Changing a nanobody against oligoribonuclease

The nanobody covers a surface of oligoribonuclease made of several helices and neighbouring loops, where hydrophobic side chains lie among polar and charged ones. All structures and binding outcomes here are computed, and none has been measured in an experiment.

Target: MSADLPNLIWVDCEMTGLDIQSDALVEIAVLVTDAQLNVLGEGIDLVIKCDPAKLNNMQQVVIDMHTNSGLINEIPNGTTLEKADQAIINYLKKYAPAEGKSPLAGNSVYVDRAFIARDLPLLNKYLHYRTIDVSTIKELARRWHPKTYFAAPAKDGNHRALGDIRDSIAELDYYRSAIFIP

Starting nanobody: QVQLQESGGGLVQAGGSLRLSCTVSGRTSSGGYLGWFRQAAGKGREFVAAMSWSGDKTYHTDSVKGRFTISKDSAKNTMYLQMNSLKPEDTAVYYCAHIYDLLRAEIFGLDNNWGQGTQVTVSS

Predicted structure:
């Protein structure tokens, strides 16, 4: 692969729900890899405070998920969207300095992109428009390489965003070696 | 990822009972949820029930509360959905899943590990 391929910006978001009109972003993590999926740096993970009314209106399954992960207790002391946006850019200038060139990577990452576009305008502008969505690769593997799909390693997700990113990277790396031609 | 195999579907009269099984194999971890979704003809998949991996929390959609019970036999690596007082509107293909993000599970299920499904048909 050419040395001039941009690094990948991996993101995972946690929300109060998935309704872009009414739900809040409450955690974002960012981690950078090179084009070969080698992790660069340790990433950044930011808890974002939101209107208490949005916390009170979450579906019970969402309350239980954030309670189990510990996130629910961190949200009241979280940072603001504006401070999170700037902190992410400062991190990215270090590890993905080619502004506007790096694709957004993750699992079902169009959901994350929608919240980023609404809430994090600096990050949104910093990203290239293309995405690398591991869910797409997994969907195709389910259809075209089912033995490979079913043999995929177990994920150790704990619903805290950096750990979930590392799982997504490992998942993509599995599919690269299992079904892509070198 | 985990591998999931459903069984126990079939035809049953309204008011009857059916127990679905989901055998879980492959490498497993202590995270996430095991659950059931269903898809009626012409509709999207909808959540039915889930339990935490540890088994200490269960969730049921309102339309099945009191009628369906999710449980797990860890010795057999098998999850069950006991369906009582079945209604024609319960007719669907039922899927078991390993769910890492229960919030996103109802949108696509693209991030979940799914079984192939088992048909349940409830006649009037």
């Amino acid at each position: 692969m050419s040395a001039d391929l941009p690094n990948l910006i991996w993101v995972d978001c946690e929300m109060t729900g998935l309704d872009i009109q009414s739900d809040a972003l409450v955690e974002i993590a960012v981690l950078v890899t090179d084009a070969q999926l080698n992790v660069l740096g340790e990433g950044i993970d930011l808890v974002i405070k939101c209107d208490p009314a949005k916390l009170n209106n979450m579906q019970q399954v969402v309350i239980d998920m954030h309670t189990n992960s510990g996130l629910i207790n961190e949200i009241p002391n979280g940072t603001t969207l504006e401070k999170a946006d700037q902190a992410i850019i400062n991190y990215l200038k270090k590890y993905a300095p080619a502004e506007g060139k790096s694709p957004l990577a993750g699992n079902s990452v169009y959901v994350d992109r929608a919240f980023i576009a609404r809430d994090l305008p600096l990050l949104n502008k910093y990203l290239h428009y293309r995405t690398i969505d591991v869910s797409t690769i997994k969907e195709l593997a389910r259809r075209w390489h089912p033995k490979t799909y079913f043999a995929a390693p177990a994920k150790d997700g704990n619903h805290r965003a950096l750990g979930d990113i590392r799982d997504s990277i490992a998942e993509l790396d599995y599919y690269r070696s299992a079904i892509f031609i070198p | 990822q985990v591998q999931l195999q459903e069984s126990g579907g079939g035809l049953v009269q309204a008011g009857g009972s059916l127990r679905l099984s989901c055998t879980v194999s492959g490498r497993t971890s202590s995270g996430g949820y095991l659950g059931w979704f269903r898809q009626a003809a012409g509709k999207g998949r909808e959540f039915v029930a889930a339990m935490s991996w540890s088994g200490d929390k269960t969730y049921h959609t309102d339309s099945v509360k009191g009628r369906f019970t999710i449980s797990k036999d860890s010795a057999k690596n098998t999850m069950y959905l006991q369906m009582n007082s079945l209604k024609p509107e319960d007719t669907a293909v039922y899927y078991c899943a390993h769910i890492y993000d229960l919030l996103r599970a109802e949108i696509f299920g693209l991030d979940n590990n799914w079984g192939q499904g088992t048909q349940v048909t409830v006649s009037s």

Numbering runs sequentially along each chain, without an antibody scheme. At the start, the binder's CDR3 lies against target L18, V61, M65 and E139, CDR2 meets target V61 and D64, and CDR1 reaches target K155. Each mutant is made from and compared with the best design so far, the current lead.

Q: What does S30K+K57F+E106M+F108D do?

A: It is predicted to bind better and becomes the current lead. In CDR2, F57 rests against target D64, which lysine only grazed, plausibly because a ring offers a broader surface. D108 gives up phenylalanine's contact with target Y110, while positions 30 and 106 have no steady partner before or after. The pose shifts, bringing binder W114 against target Y149 and F150. No single change can be credited.

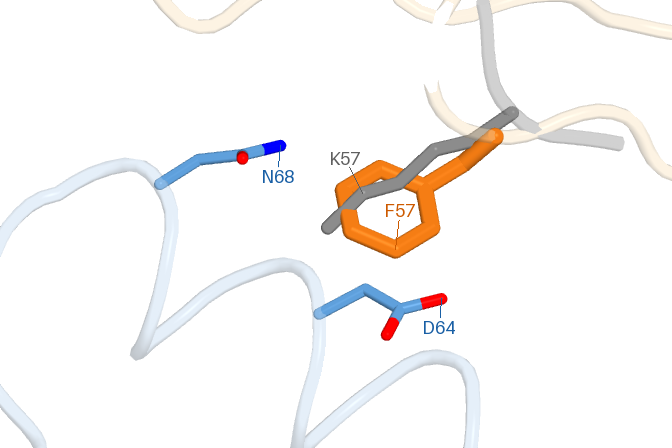
K57F near target D64 and N68, with the old side chain gray, the new one orange and target residues blue. Dashes in these pictures mark polar contacts in a single prediction; the description keeps to bonds found in a majority of the models.

Q: How does D101L fare?

A: Predicted binding is far worse. The CDR3 aspartate only brushed target M65, yet with leucine no reliable pose emerges. That light contact cannot explain the result; perhaps the loop needs a small polar residue here.

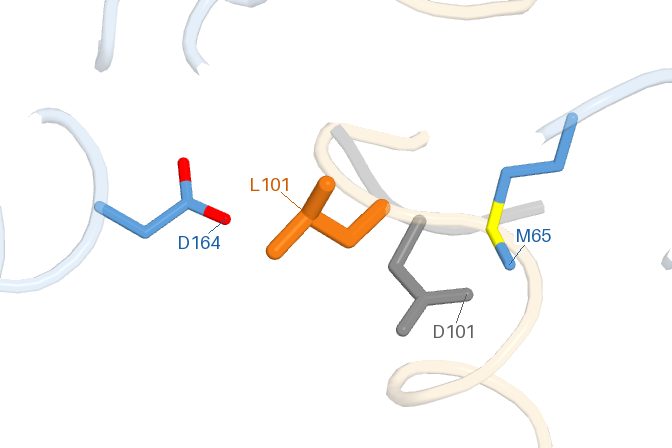
D101L with target M65 and D164.

Q: What about G31N+D101N?

A: This pair is predicted to bind better, and both changes are kept. In CDR1, G31 grazed target G157, whereas N31 hydrogen-bonds through its backbone to target N68. Binder S29 also settles against G157. N101 brushes target M65 as aspartate did, keeping a similar shape without the charge. Either change could be responsible.

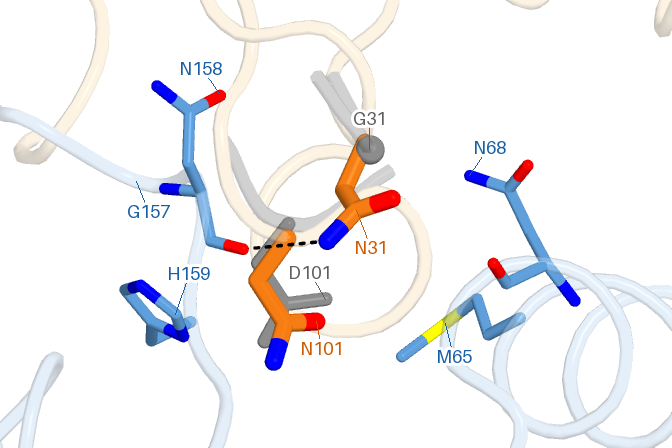
G31N+D101N with target M65, N68, G157, N158 and H159.

Q: What happens with G109V?

A: The mutant is predicted to bind worse. The CDR3 glycine lightly touched target Y149, and valine finds no steady partner. Binder R104 gains a salt bridge to target D112, but binder N31 loses its bond to target N68. A branched residue may restrict a bend that glycine allows.

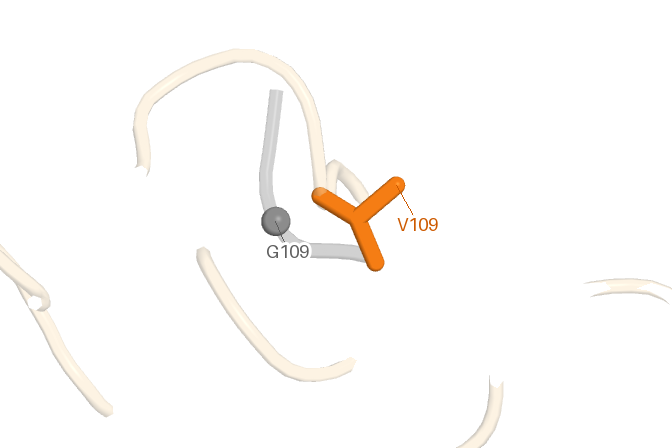
G109V, with no target residue close enough to draw.

Q: How does K30S+W53V+F57S+R104K compare?

A: It comes out worse in the prediction. Binder K30 lay against target N158 with a backbone hydrogen bond, and F57 covered target D64; the serines hardly reach either. Position 53 stays out of contact, and 104 makes only glancing contacts either way. The two shortened side chains are plausible causes, though neither is tested alone.

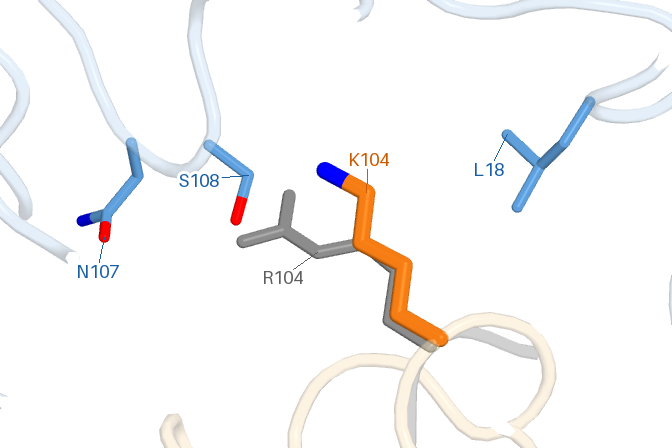
R104K with target L18, N107 and S108.

Q: What is the effect of D111W?

A: Binding is predicted to be far worse. In CDR3, D111 forms a salt bridge with target K138, despite sitting near the like-charged target E171. Tryptophan only skims target K138 and K155, and binder L110 loses contact with target R142. The charge pair seems worth more than relief from the nearby repulsion.

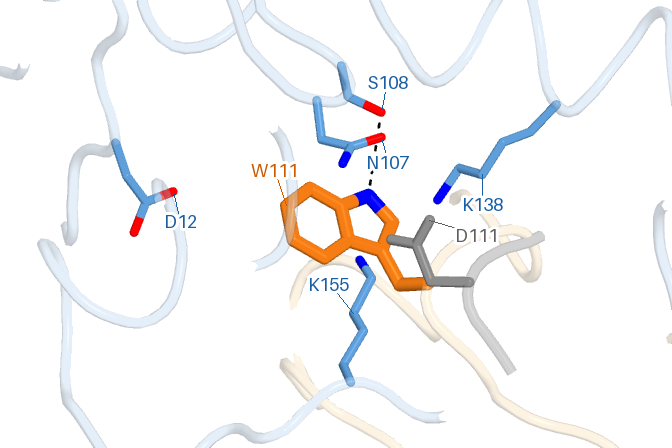
D111W with target D12, N107, S108, K138 and K155.

Q: What comes of K30I+N31D+Y33R+D111S?

A: The prediction is far worse binding, with no dependable pose. The replaced residues supplied backbone hydrogen bonds to target N158 and N68, a tyrosine against target M65, and the salt bridge to target K138. With all of these disturbed together, the cause cannot be singled out.

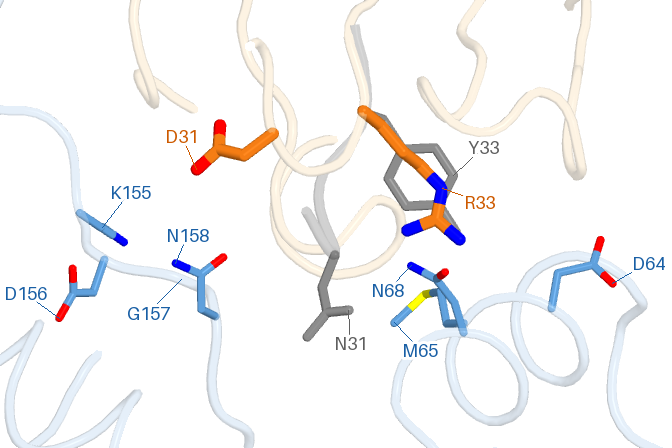
N31D and Y33R, laid onto the earlier design's pose, with target D64, M65, N68 and K155 to N158.

Q: How does N101R+L103F+G109D+L110V do in CDR3?

A: It is predicted to bind far worse. R101 gains salt bridges to target D12, E14 and D164, and F103 extends leucine's contact with target L18 to G17, V61 and V62. D109 loses glycine's light touch on target Y149. Binder L110 had nestled among target S135, K138, E139, R142 and Y149, but the shorter valine reaches only S135. That loss may outweigh the new charge pairs.

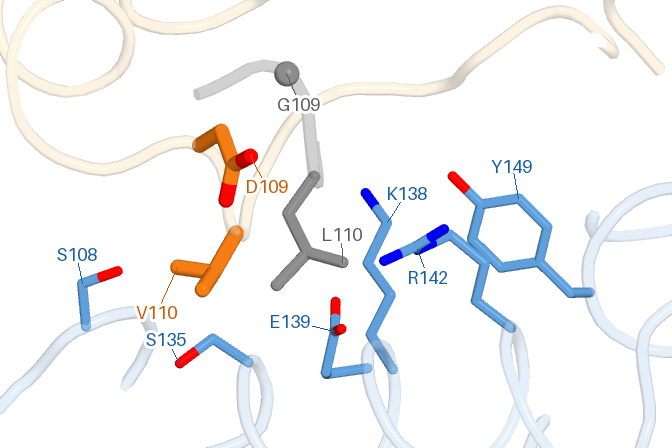
L110V and G109D with target S108, S135, K138, E139, R142 and Y149.

Q: What does G55S do in CDR2?

A: Predicted binding is better, and S55 joins the current lead. Glycine had no steady contact, and serine only grazes target D64. However, binder Y33 now rests on D64 and hydrogen-bonds to it and to the backbone of target M65, while binder Q1, V2 and S29 lose contacts. The benefit may be indirect, through better seating of Y33.

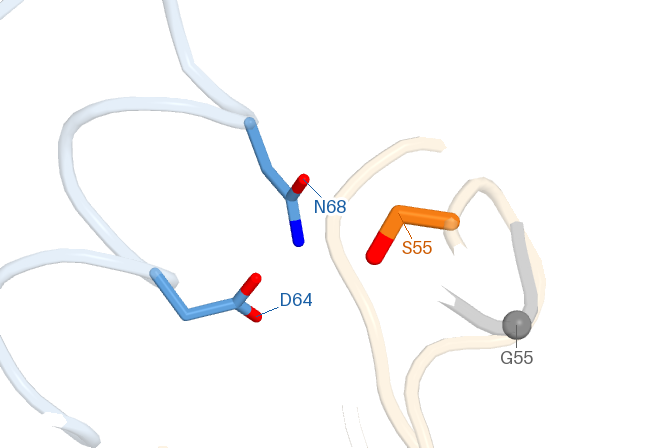
G55S with target D64 and N68, the old binder laid onto the new pose.

Q: And S29L in CDR1?

A: This mutant is predicted to bind far worse. Serine sat against target G157, while leucine has no steady contact. A close approach to the target's loop backbone may leave room only for a small side chain.

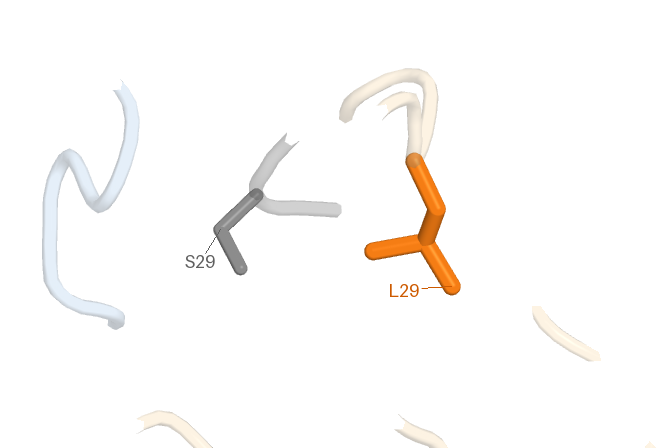
S29L, the old binder laid onto the new pose, with no target residue near enough to draw.

Q: What does W53V do by itself?

A: It is predicted to bind better and is carried forward. Neither residue at this CDR2 position steadily touches the target, so direct contacts do not explain the gain, although binder S29 recovers a hydrogen bond to the backbone of target G157. The earlier mutant containing W53V probably suffered from its other changes.

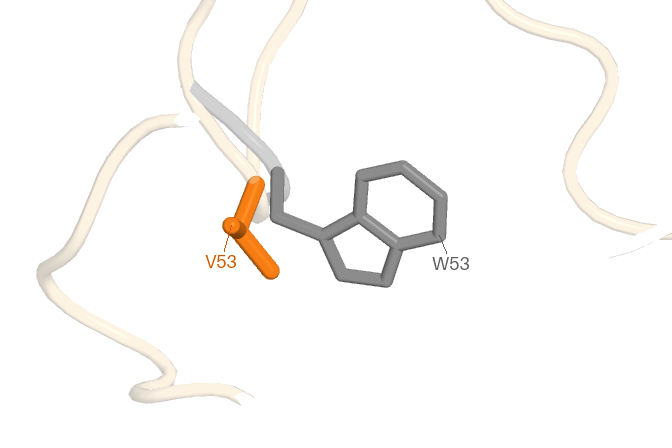
W53V, with no target residue within drawing range.

Q: How does K30W+N31D+L103W+D111E fare?

A: Far worse binding is predicted, and the pose moves. W103 spreads from target L18 and V62 onto M15, G17 and M65, and E111 keeps the salt bridge to target K138 while adding one to K155. But W30 loses the backbone bond to target N158, D31 leaves target N68, and binder S29 leaves target G157. The CDR3 gains apparently fail to offset a dislodged CDR1.

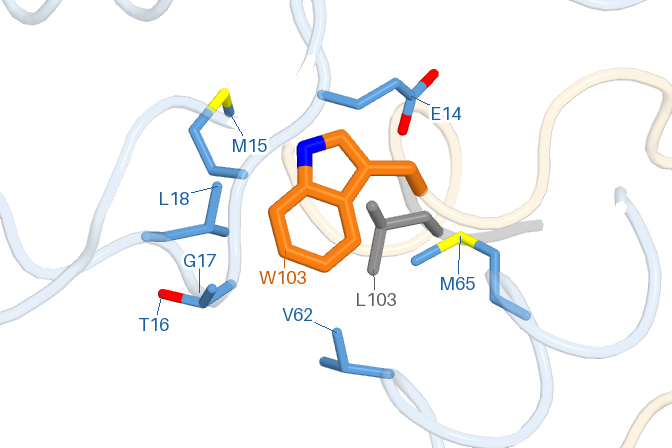
L103W with target E14 to L18, V62 and M65, the old binder laid onto the new pose.

Q: What happens with S29Y?

A: It is predicted to bind worse. Tyrosine lies on target A154 and D156, replacing serine's hydrogen bond and close fit at target G157. Binder K30 and N31 form backbone bonds to D156, but N31 and Y33 lose target N68. The ring seems to pull CDR1 into a less favorable position.

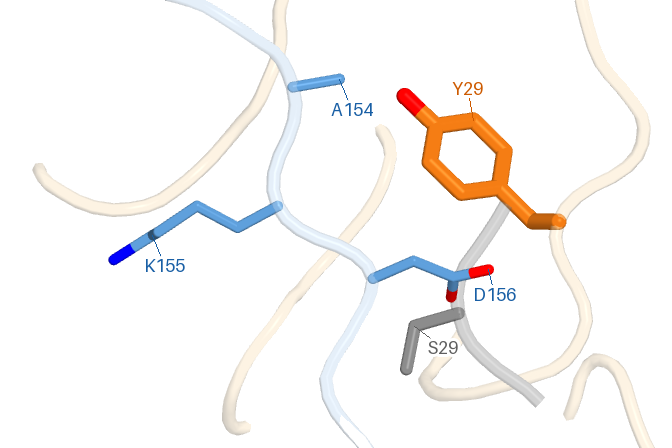
S29Y with target A154, K155 and D156, the old binder laid onto the new pose.

Q: What about L102I+L110G?

A: The predicted outcome is worse binding. I102 keeps leucine's contact with target V61 and adds M65. G110 loses all of leucine's contacts, including the backbone hydrogen bond to target Y149. Emptying this site is the likelier cause, though the pair is not separated.

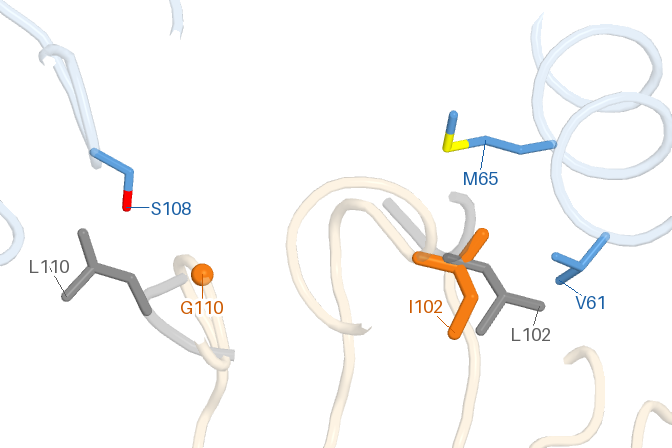
L110G and L102I with target V61, M65 and S108, the old binder laid onto the new pose.

Q: How does F57L+R104L compare?

A: It is predicted to bind far worse. F57 spanned target Q60, V61 and D64, whereas leucine holds only D64, and binder Y33 loses its grip on that aspartate. R104 brushed several target residues, including acidic D112; L104 brushes only L18. Losing the ring, the charge or both could be responsible.

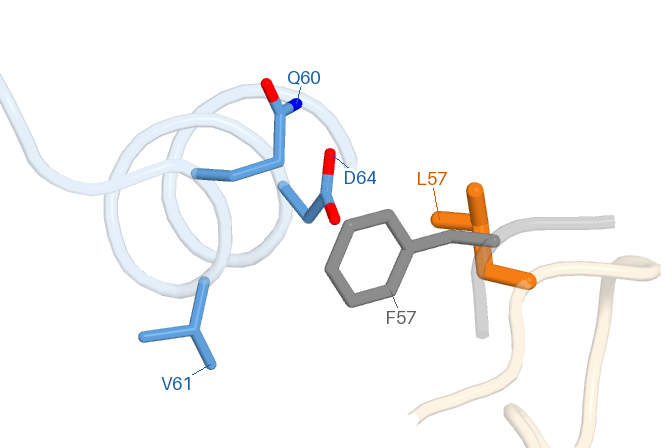
F57L with target Q60, V61 and D64.

Q: What comes of S29E+I107N?

A: Predicted binding is far worse. E29 gives up serine's bond to target G157 and only skims target K155 and D156, where acid would face acid. Position 107 grazes target L18 either way. The result fits a preference for a small residue at 29, though I107N may contribute.

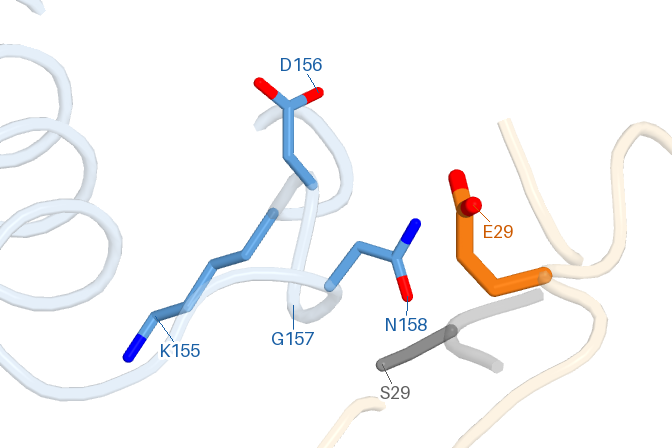
S29E with target K155, D156, G157 and N158.

Q: What is the effect of S55D?

A: The mutant is predicted to bind far worse. Serine lightly touched target D64 and N68, and aspartate touches only N68. Binder Y33 loses D64, which bonds to binder Y59 instead. Repulsion between the two aspartates may upset this patch.

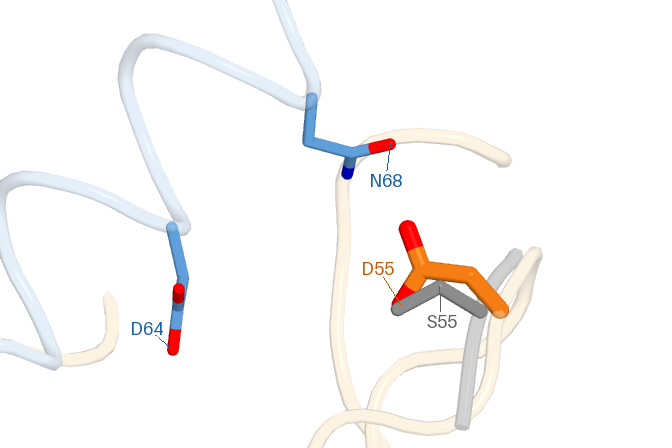
S55D with target D64 and N68.

Q: What does D111W do in the current lead?

A: Here too it is predicted to bind far worse. Tryptophan makes a backbone hydrogen bond to target Y149, but the salt bridge to target K138 disappears and binder L110 again loses target R142. Agreement across two backgrounds strengthens the case for aspartate.

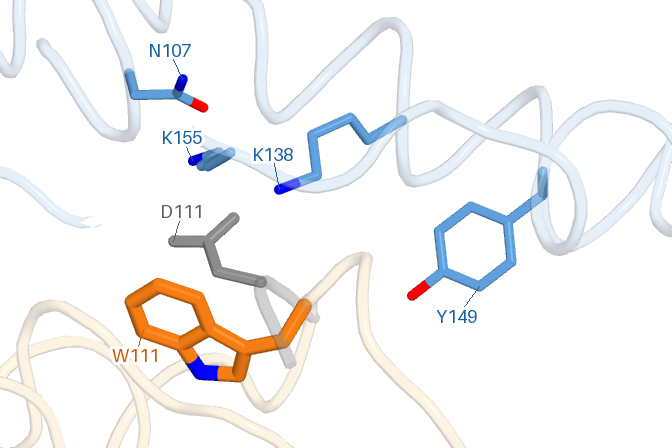
D111W with target N107, K138, Y149 and K155.

The best design overall carries S30K+G31N+W53V+G55S+K57F+D101N+E106M+F108D. It is predicted to bind far better than the starting nanobody, with a confidently modelled interface.

Final nanobody: QVQLQESGGGLVQAGGSLRLSCTVSGRTSKNGYLGWFRQAAGKGREFVAAMSVSSDFTYHTDSVKGRFTISKDSAKNTMYLQMNSLKPEDTAVYYCAHIYNLLRAMIDGLDNNWGQGTQVTVSS

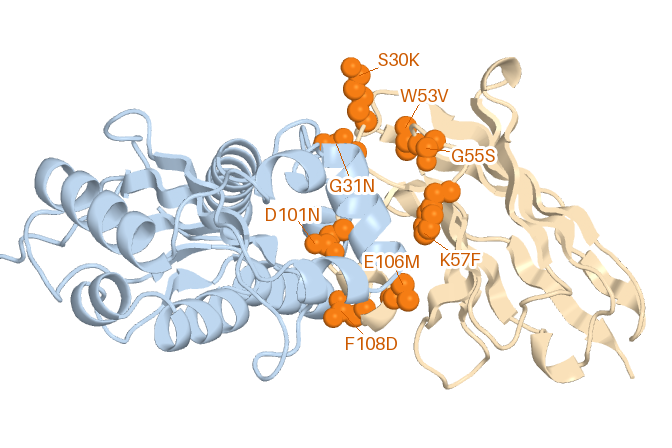
The whole final complex, with the target pale blue, the binder pale orange and side chains that differ from the start as orange spheres.

Along the target helix from Q60 to N68, the predictions favor aromatic and hydrophobic cover edged with neutral polar groups. Binder F57, Y59, L102 and M106 gather on target V61, and binder L103 meets target L18 and V62. Binder Y33 hydrogen-bonds to target D64 and N68, with N31 and S55 nearby and N101 against target M65.

At the target loop from K155 to N158, they favor a small serine at binder 29, with backbone-directed hydrogen bonds involving binder S29, K30 and Y100. Around target K138 to Y149, they favor leucine at binder 110 and aspartate at 111, with glycine before them at 109.

The predictions argue against bulk at binder 29, an acid at 55, leucine at 101, valine at 109 and tryptophan at 111, and less directly against shrinking 57 or 110. Extra contacts in CDR3 are not enough when these established ones are lost.